Student: A phenylalanine sits in a loop at the tail of our target, a TIGR01741 family protein from Staphylococcus, on the surface we want a nanobody to recognize.

Target: MTFEEKLSQMYNKIASEISGMIPVEWEQVFTIAYVTDQAGEVIFNYTKPGSDELNYYSDIPKDCNVSKDIFKNSWYKVYRMFEELRETFKEEELEPWTSCEFDFTRDGKLNVSFDYIDWVNSEFG

Starting nanobody: QVQLQESGGGLVQAGGSLRLSCKASGITLREFIVTWYRQAPGKERELVALIFPLGTTYTVDSVKGRFTISRDNVQNTVYLEMNNLKPEDTAVYYCNARSPSTRADYWGQGTQVTVSS

Modelled complex:
Amino acid sequence: MTFEEKLSQMYNKIASEISGMIPVEWEQVFTIAYVTDQAGEVIFNYTKPGSDELNYYSDIPKDCNVSKDIFKNSWYKVYRMFEELRETFKEEELEPWTSCEFDFTRDGKLNVSFDYIDWVNSEFG
Amino acid sequence: QVQLQESGGGLVQAGGSLRLSCKASGITLREFIVTWYRQAPGKERELVALIFPLGTTYTVDSVKGRFTISRDNVQNTVYLEMNNLKPEDTAVYYCNARSPSTRADYWGQGTQVTVSS
């Protein structure tokens, strides 16, 4: 399996897991994952069909009547998937990214990009 | 119009405590990654602590156990609680907010912290 084929499979699984955490109709999902050796976070916001208004992932348990425990478990699964994605870069001896933009639409369009800013040990100057 | 306003700096004796505030207007900080940086005279700006929208935090080793970052989304404010201050903590402290969705990047003007021996 090529590196590109492995990435494509991982992207599809990530999109599937994130979309499964949104229990209402949605049109676009905007995701960013921050992964470092010391810390990390995954944030995703979505739009509903016919609206550009952003709905925050952290409001899903309250707004959609979803168990906080179930939501947290799903979130950890998504975060682990981004950790695995970053580990795949290390296994290929590529520089490990520190943030990943992961945006997708209901109709299957996907935009993925990586950034290498050291959020934990950044220096500006 | 977006503004970040740091406050709570000042002169303090070594071993003392201060709490810095970064209050935002024109944006809602709950969706931002908020980072405190500091810059001492003649030195490069360095990251001190950061907090993610869901509350995950990181604090650099040199201040771990002494400094705590937190957020209050109701007050639209991020705090840096600084305890057991040392002269080496003397610096201008800056608040930075970065949006994960829009990629916007905002900076405050800074607040001076001076720790006397």

Tutor: Every structure and binding verdict here comes from computation, not experiment. Numbering runs sequentially along each chain rather than by an antibody scheme. The starting nanobody, our first working design, has no reliable pose.

Student: Briefly, how does E31F+Y58H+R98Y+S99N change binding?

Tutor: It erodes predicted binding. The mutations span all three CDRs, the nanobody's binding loops, but neither version docks convincingly, so contacts cannot explain the drop.

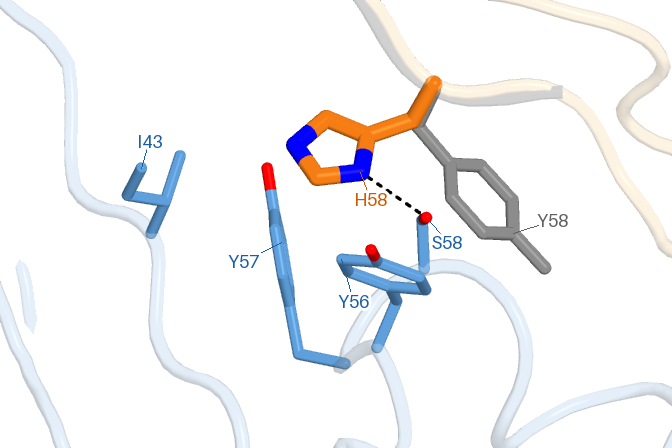
Binder Y58H near target I43, Y56 and Y57 (blue), with the old side chain (gray) overlaid on the pose of the new (orange). These views use one predicted model apiece and draw its polar contacts as dashes; the discussion ignores those that don't recur across predictions.

Student: Would T56S tighten or loosen the grip?

Tutor: Neither, by prediction. This CDR2 residue loses a methyl and retains its hydroxyl. The pose remains uncertain, and we stay with the start.

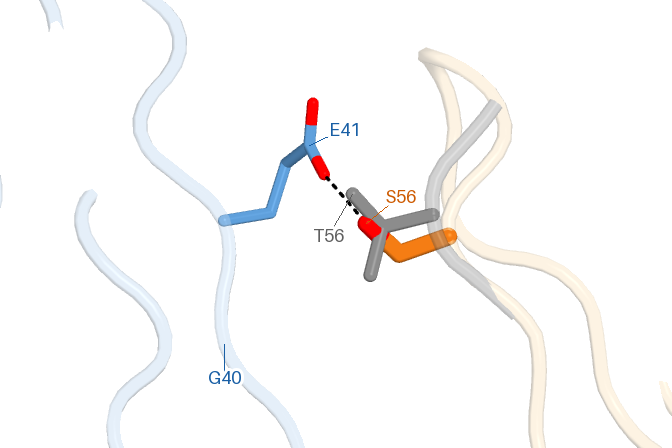
Binder T56S with target G40 and E41.

Student: Does E31L+I33L+P100F+R103G strengthen binding?

Tutor: No, computed binding gets weaker. The mutant sheds two charges and adds hydrophobic bulk across CDR1 and CDR3, still without a dependable pose.

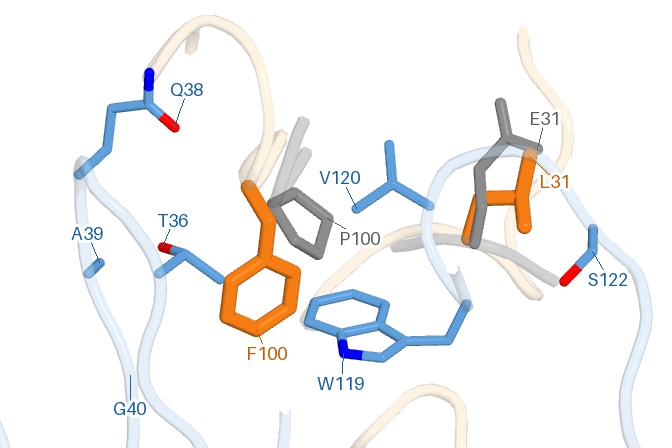
Binder P100F+E31L near target Q38, W119 and V120, with the old binder overlaid on the new pose.

Student: Your call on R30A+F52R: keep, cut, or indifferent?

Tutor: Cut; expected binding worsens. CDR1 loses an arginine, and CDR2 gains one in place of an aromatic ring. With placement unresolved, the cause is unclear.

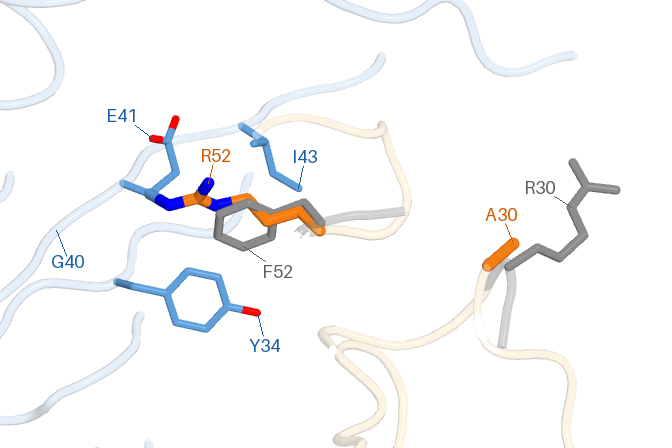
Binder F52R+R30A near target Y34, E41 and I43, with the old binder overlaid on the new pose.

Student: What does R30N+F52Y+P53L+R103Y do to binding?

Tutor: It erodes modelled binding. Two arginines go and CDR2 gets bulkier, but there are no trustworthy contacts to interpret. The start remains our working design.

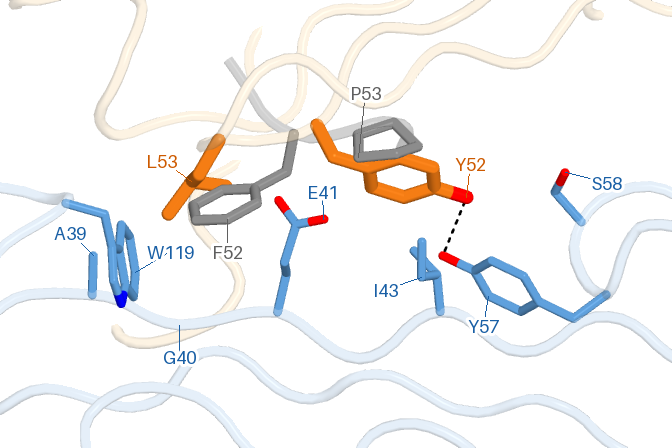
Binder F52Y+P53L with target E41, I43, Y57 and W119.

Student: Would E31V tighten or loosen the grip?

Tutor: Tighten it greatly, the prediction says. A credible pose appears, with V31 in CDR1 resting against target Y56. Glutamate may have been a poor neighbor for that ring and the acidic target D59, so losing the charge could matter as much as gaining valine. This becomes the working design.

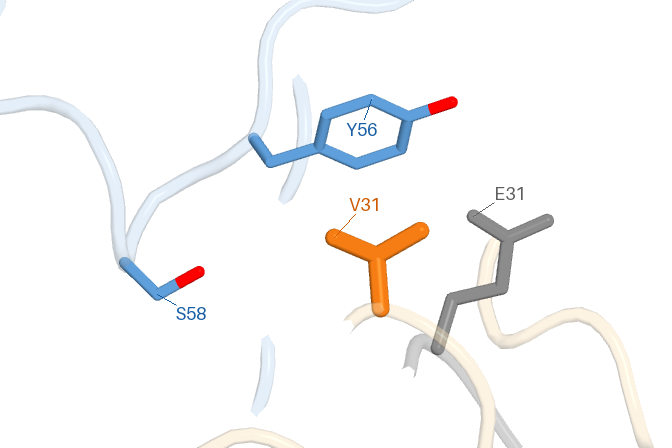
Binder E31V with target Y56 and S58.

Student: Does V31H+L54S strengthen binding?

Tutor: Yes, predicted binding strengthens, and both carry forward. H31 lies against target Y56 as valine did. In CDR2, binder L54 touched target Y57, S58 and W75, whereas serine hydrogen-bonds to target E41. A backbone hydrogen bond between binder L47 and target S122 disappears. Pairing a hydroxyl with a carboxylate may outweigh those losses, but neither mutation can be credited alone.

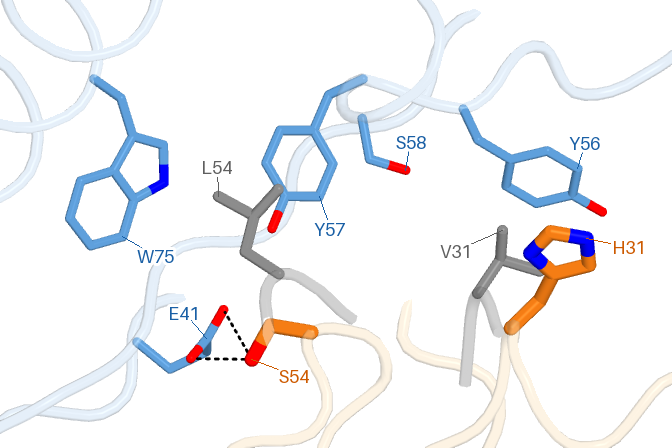
Binder L54S+V31H with target E41, Y56, Y57, S58 and W75.

Student: Keep, cut, or indifferent on R98Y?

Tutor: Cut; computed binding worsens. R98 in CDR3 forms a salt bridge with target E101. Tyrosine substitutes a hydrogen bond and leans on target W119, while the pose shifts and binder Y58 loses its own contact with W119. The new contacts apparently fail to repay those losses in this setting.

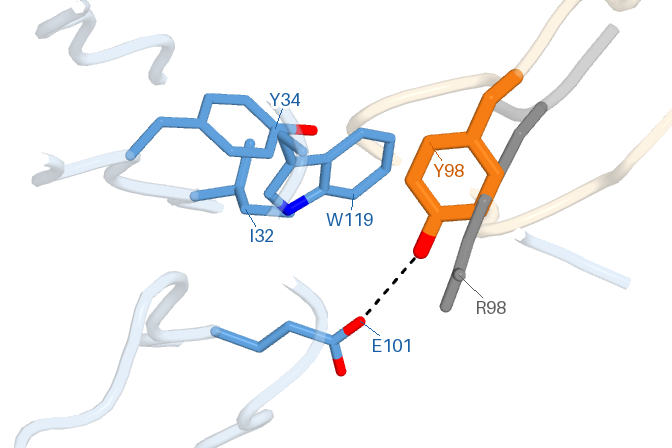
Binder R98Y with target I32, Y34, E101 and W119.

Student: How does I33V+S101T change binding?

Tutor: It erodes predicted binding, so we drop it. Binder I33 reaches target Y34 and I43, but the shorter valine reaches only Y34. T101 preserves serine's contacts with target F30 and L54 and its hydrogen bond to target N45. Binder R98 also loses its salt bridge with target E101, which may contribute, though the blame cannot be divided.

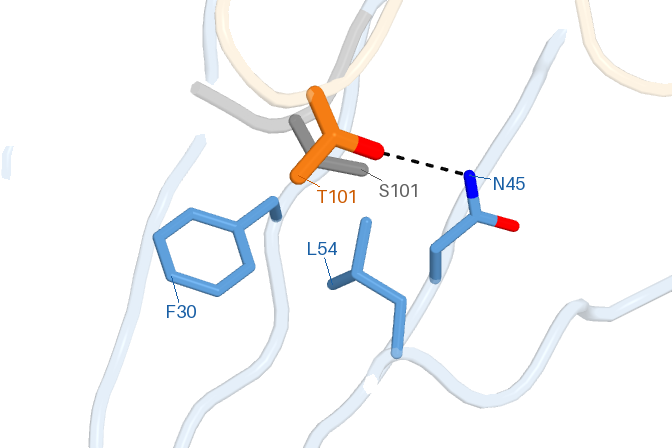
Binder S101T with target F30, N45 and L54.

Student: Would R98Y+S99N+S101T+D105N tighten or loosen the grip?

Tutor: Tighten it, as modelled, making this the working design. The pose shifts, and Y98 gives up arginine's salt bridge to lie against target F124, that tail phenylalanine, and G125. Binder positions 99 and 105 had no stable partners; now N99 hydrogen-bonds to target Y56 and N105 grazes F124. T101 retains serine's contacts.

Elsewhere, binder H31 gains a hydrogen bond to target D59, while binder I33 and Y37 meet target F124 and E123, respectively. Binder F52, Y58 and R103 lose their respective contacts with target Y34, W119 and the T31 backbone. Since R98Y alone hurts, its value seems to depend on its companions.

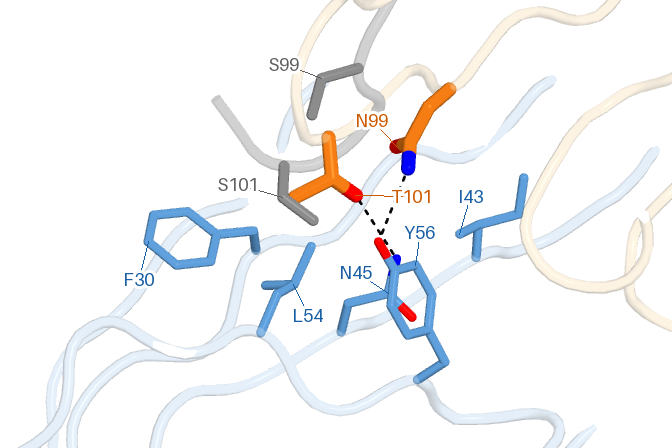
Binder S101T+S99N with target F30, N45, L54 and Y56.

Student: Does T35S strengthen binding?

Tutor: No, expected binding stays about the same. Either side chain only brushes target F124, so the methyl probably contributes little. We retain T35.

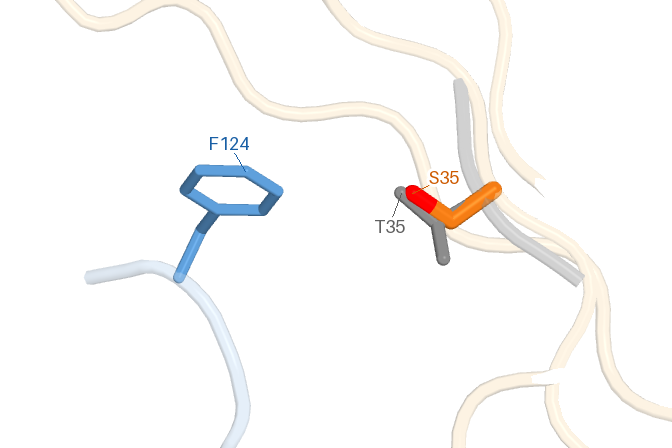
Binder T35S with target F124.

Student: And I33V by itself: keep, cut, or indifferent?

Tutor: Indifferent; predicted binding is flat. Valine holds target F124 but lets go of Y34 and I43. Meanwhile binder F52 picks up target Y34 and F124, and binder Y37 hydrogen-bonds to the F124 backbone, plausibly compensating. I33 stays.

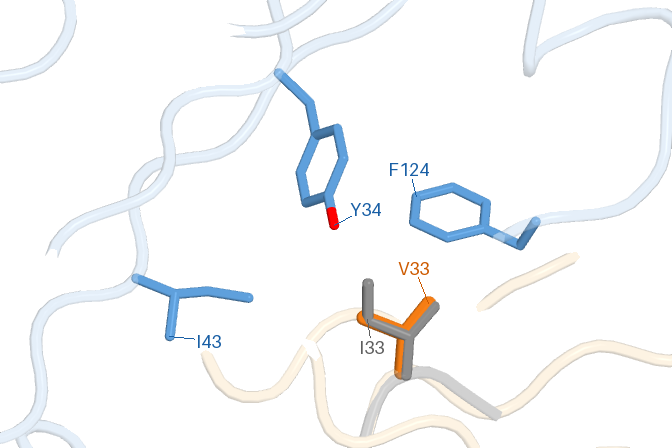
Binder I33V with target Y34, I43 and F124.

Student: How does R30D+I33L+F52A+P100G change binding?

Tutor: It erodes computed binding severely, leaving no reliable pose. In the working design, which we retain, R30 pairs with target D59, and I33 touches target Y34, I43 and F124. F52 lies against target E41 and W119, and P100 against target I32 and I43. Aspartate could repel D59, while alanine and glycine remove packing surface, but these effects cannot be separated.

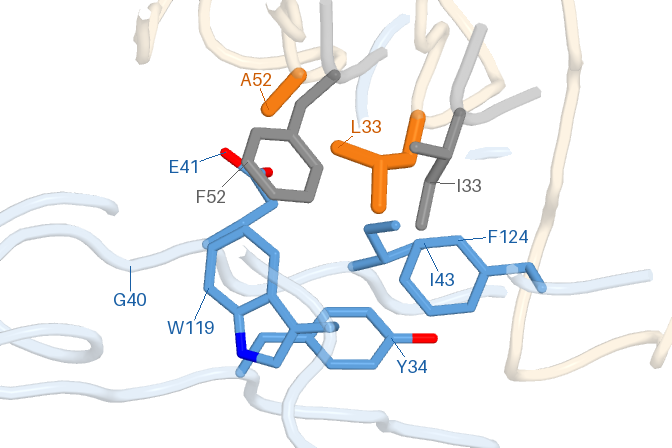
Binder I33L+F52A with target Y34, E41, I43, W119 and F124.

Student: Would I33T+T35S+P53F+Y98T tighten or loosen the grip?

Tutor: Loosen it greatly, by prediction, and the pose becomes uncertain, so we discard it. Threonine brings polarity into I33's hydrophobic patch, phenylalanine may crowd target I43 and Y57 where P53 fits, and Y98T removes the ring resting on target F124 and G125. T35S is neutral alone, so suspicion falls on the others.

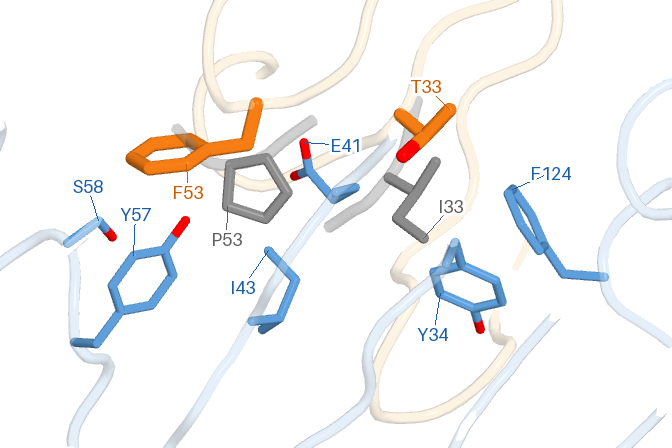
Binder P53F+I33T with target Y34, I43, Y57 and F124.

Student: Does Y98N+N99Y strengthen binding?

Tutor: No, modelled binding gets much weaker, and the working design stands. N98 still touches target F124 but loses G125. Y99 trades the hydrogen bond to target Y56 for one to N45, and presses on target I43, N45 and Y56.

Binder H31 and Y37 gain hydrogen bonds to target S58 and the F124 backbone, and binder P53 meets target E41. However, binder P53 and S54 lose target Y57, and binder T101 loses target L54. The bulky tyrosine may unseat neighboring loops, though the contacts do not clearly explain so large a drop.

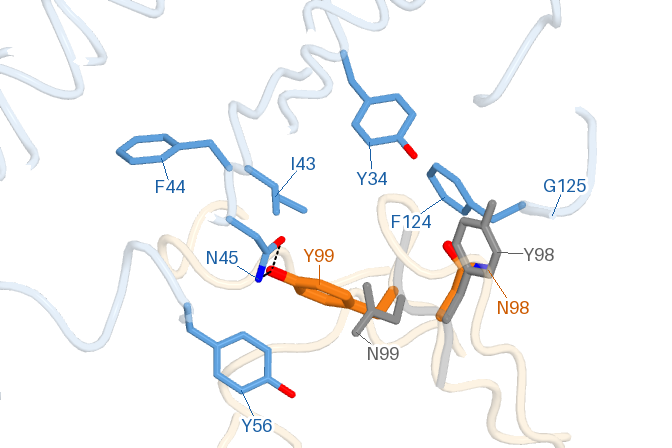
Binder N99Y+Y98N with target I43, N45, Y56, F124 and G125.

Student: Which design comes out best?

Tutor: The one carrying E31H+L54S+R98Y+S99N+S101T+D105N, with a confident interface and far better predicted binding than the start.

Final nanobody: QVQLQESGGGLVQAGGSLRLSCKASGITLRHFIVTWYRQAPGKERELVALIFPSGTTYTVDSVKGRFTISRDNVQNTVYLEMNNLKPEDTAVYYCNAYNPTTRANYWGQGTQVTVSS

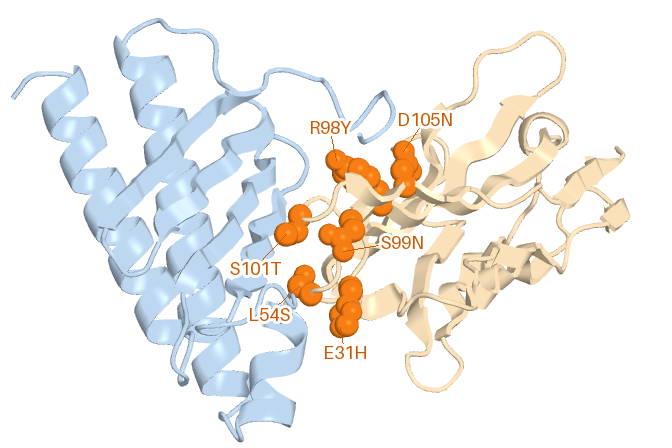
The final complex, with the target pale blue, the binder pale orange and side chains differing from the start as orange spheres.

Student: So what does this target want from a binder?

Tutor: The predictions favor hydrophobic cover for its strands and tail. Binder I33, P53 and P100 gather around target I43, binder I33, L50 and Y98 surround target F124, and binder rings F52 and Y58 meet target W119 and V120, respectively.

Around that core, they favor positive charges facing acids: binder R30, R45 and R103 pair with target D59, E123 and E101. Compact polar side chains supply hydrogen bonds, from binder S54, N99 and T101 to target E41, Y56 and N45. Binder position 31 suits valine or histidine against target Y56.

They disfavor glutamate at binder 31, and combinations that strip core packing or put large rings at binder 53 or 99. Trading away the binder's R98 salt bridge is favored only alongside other CDR3 mutations, so judge that loop as a unit.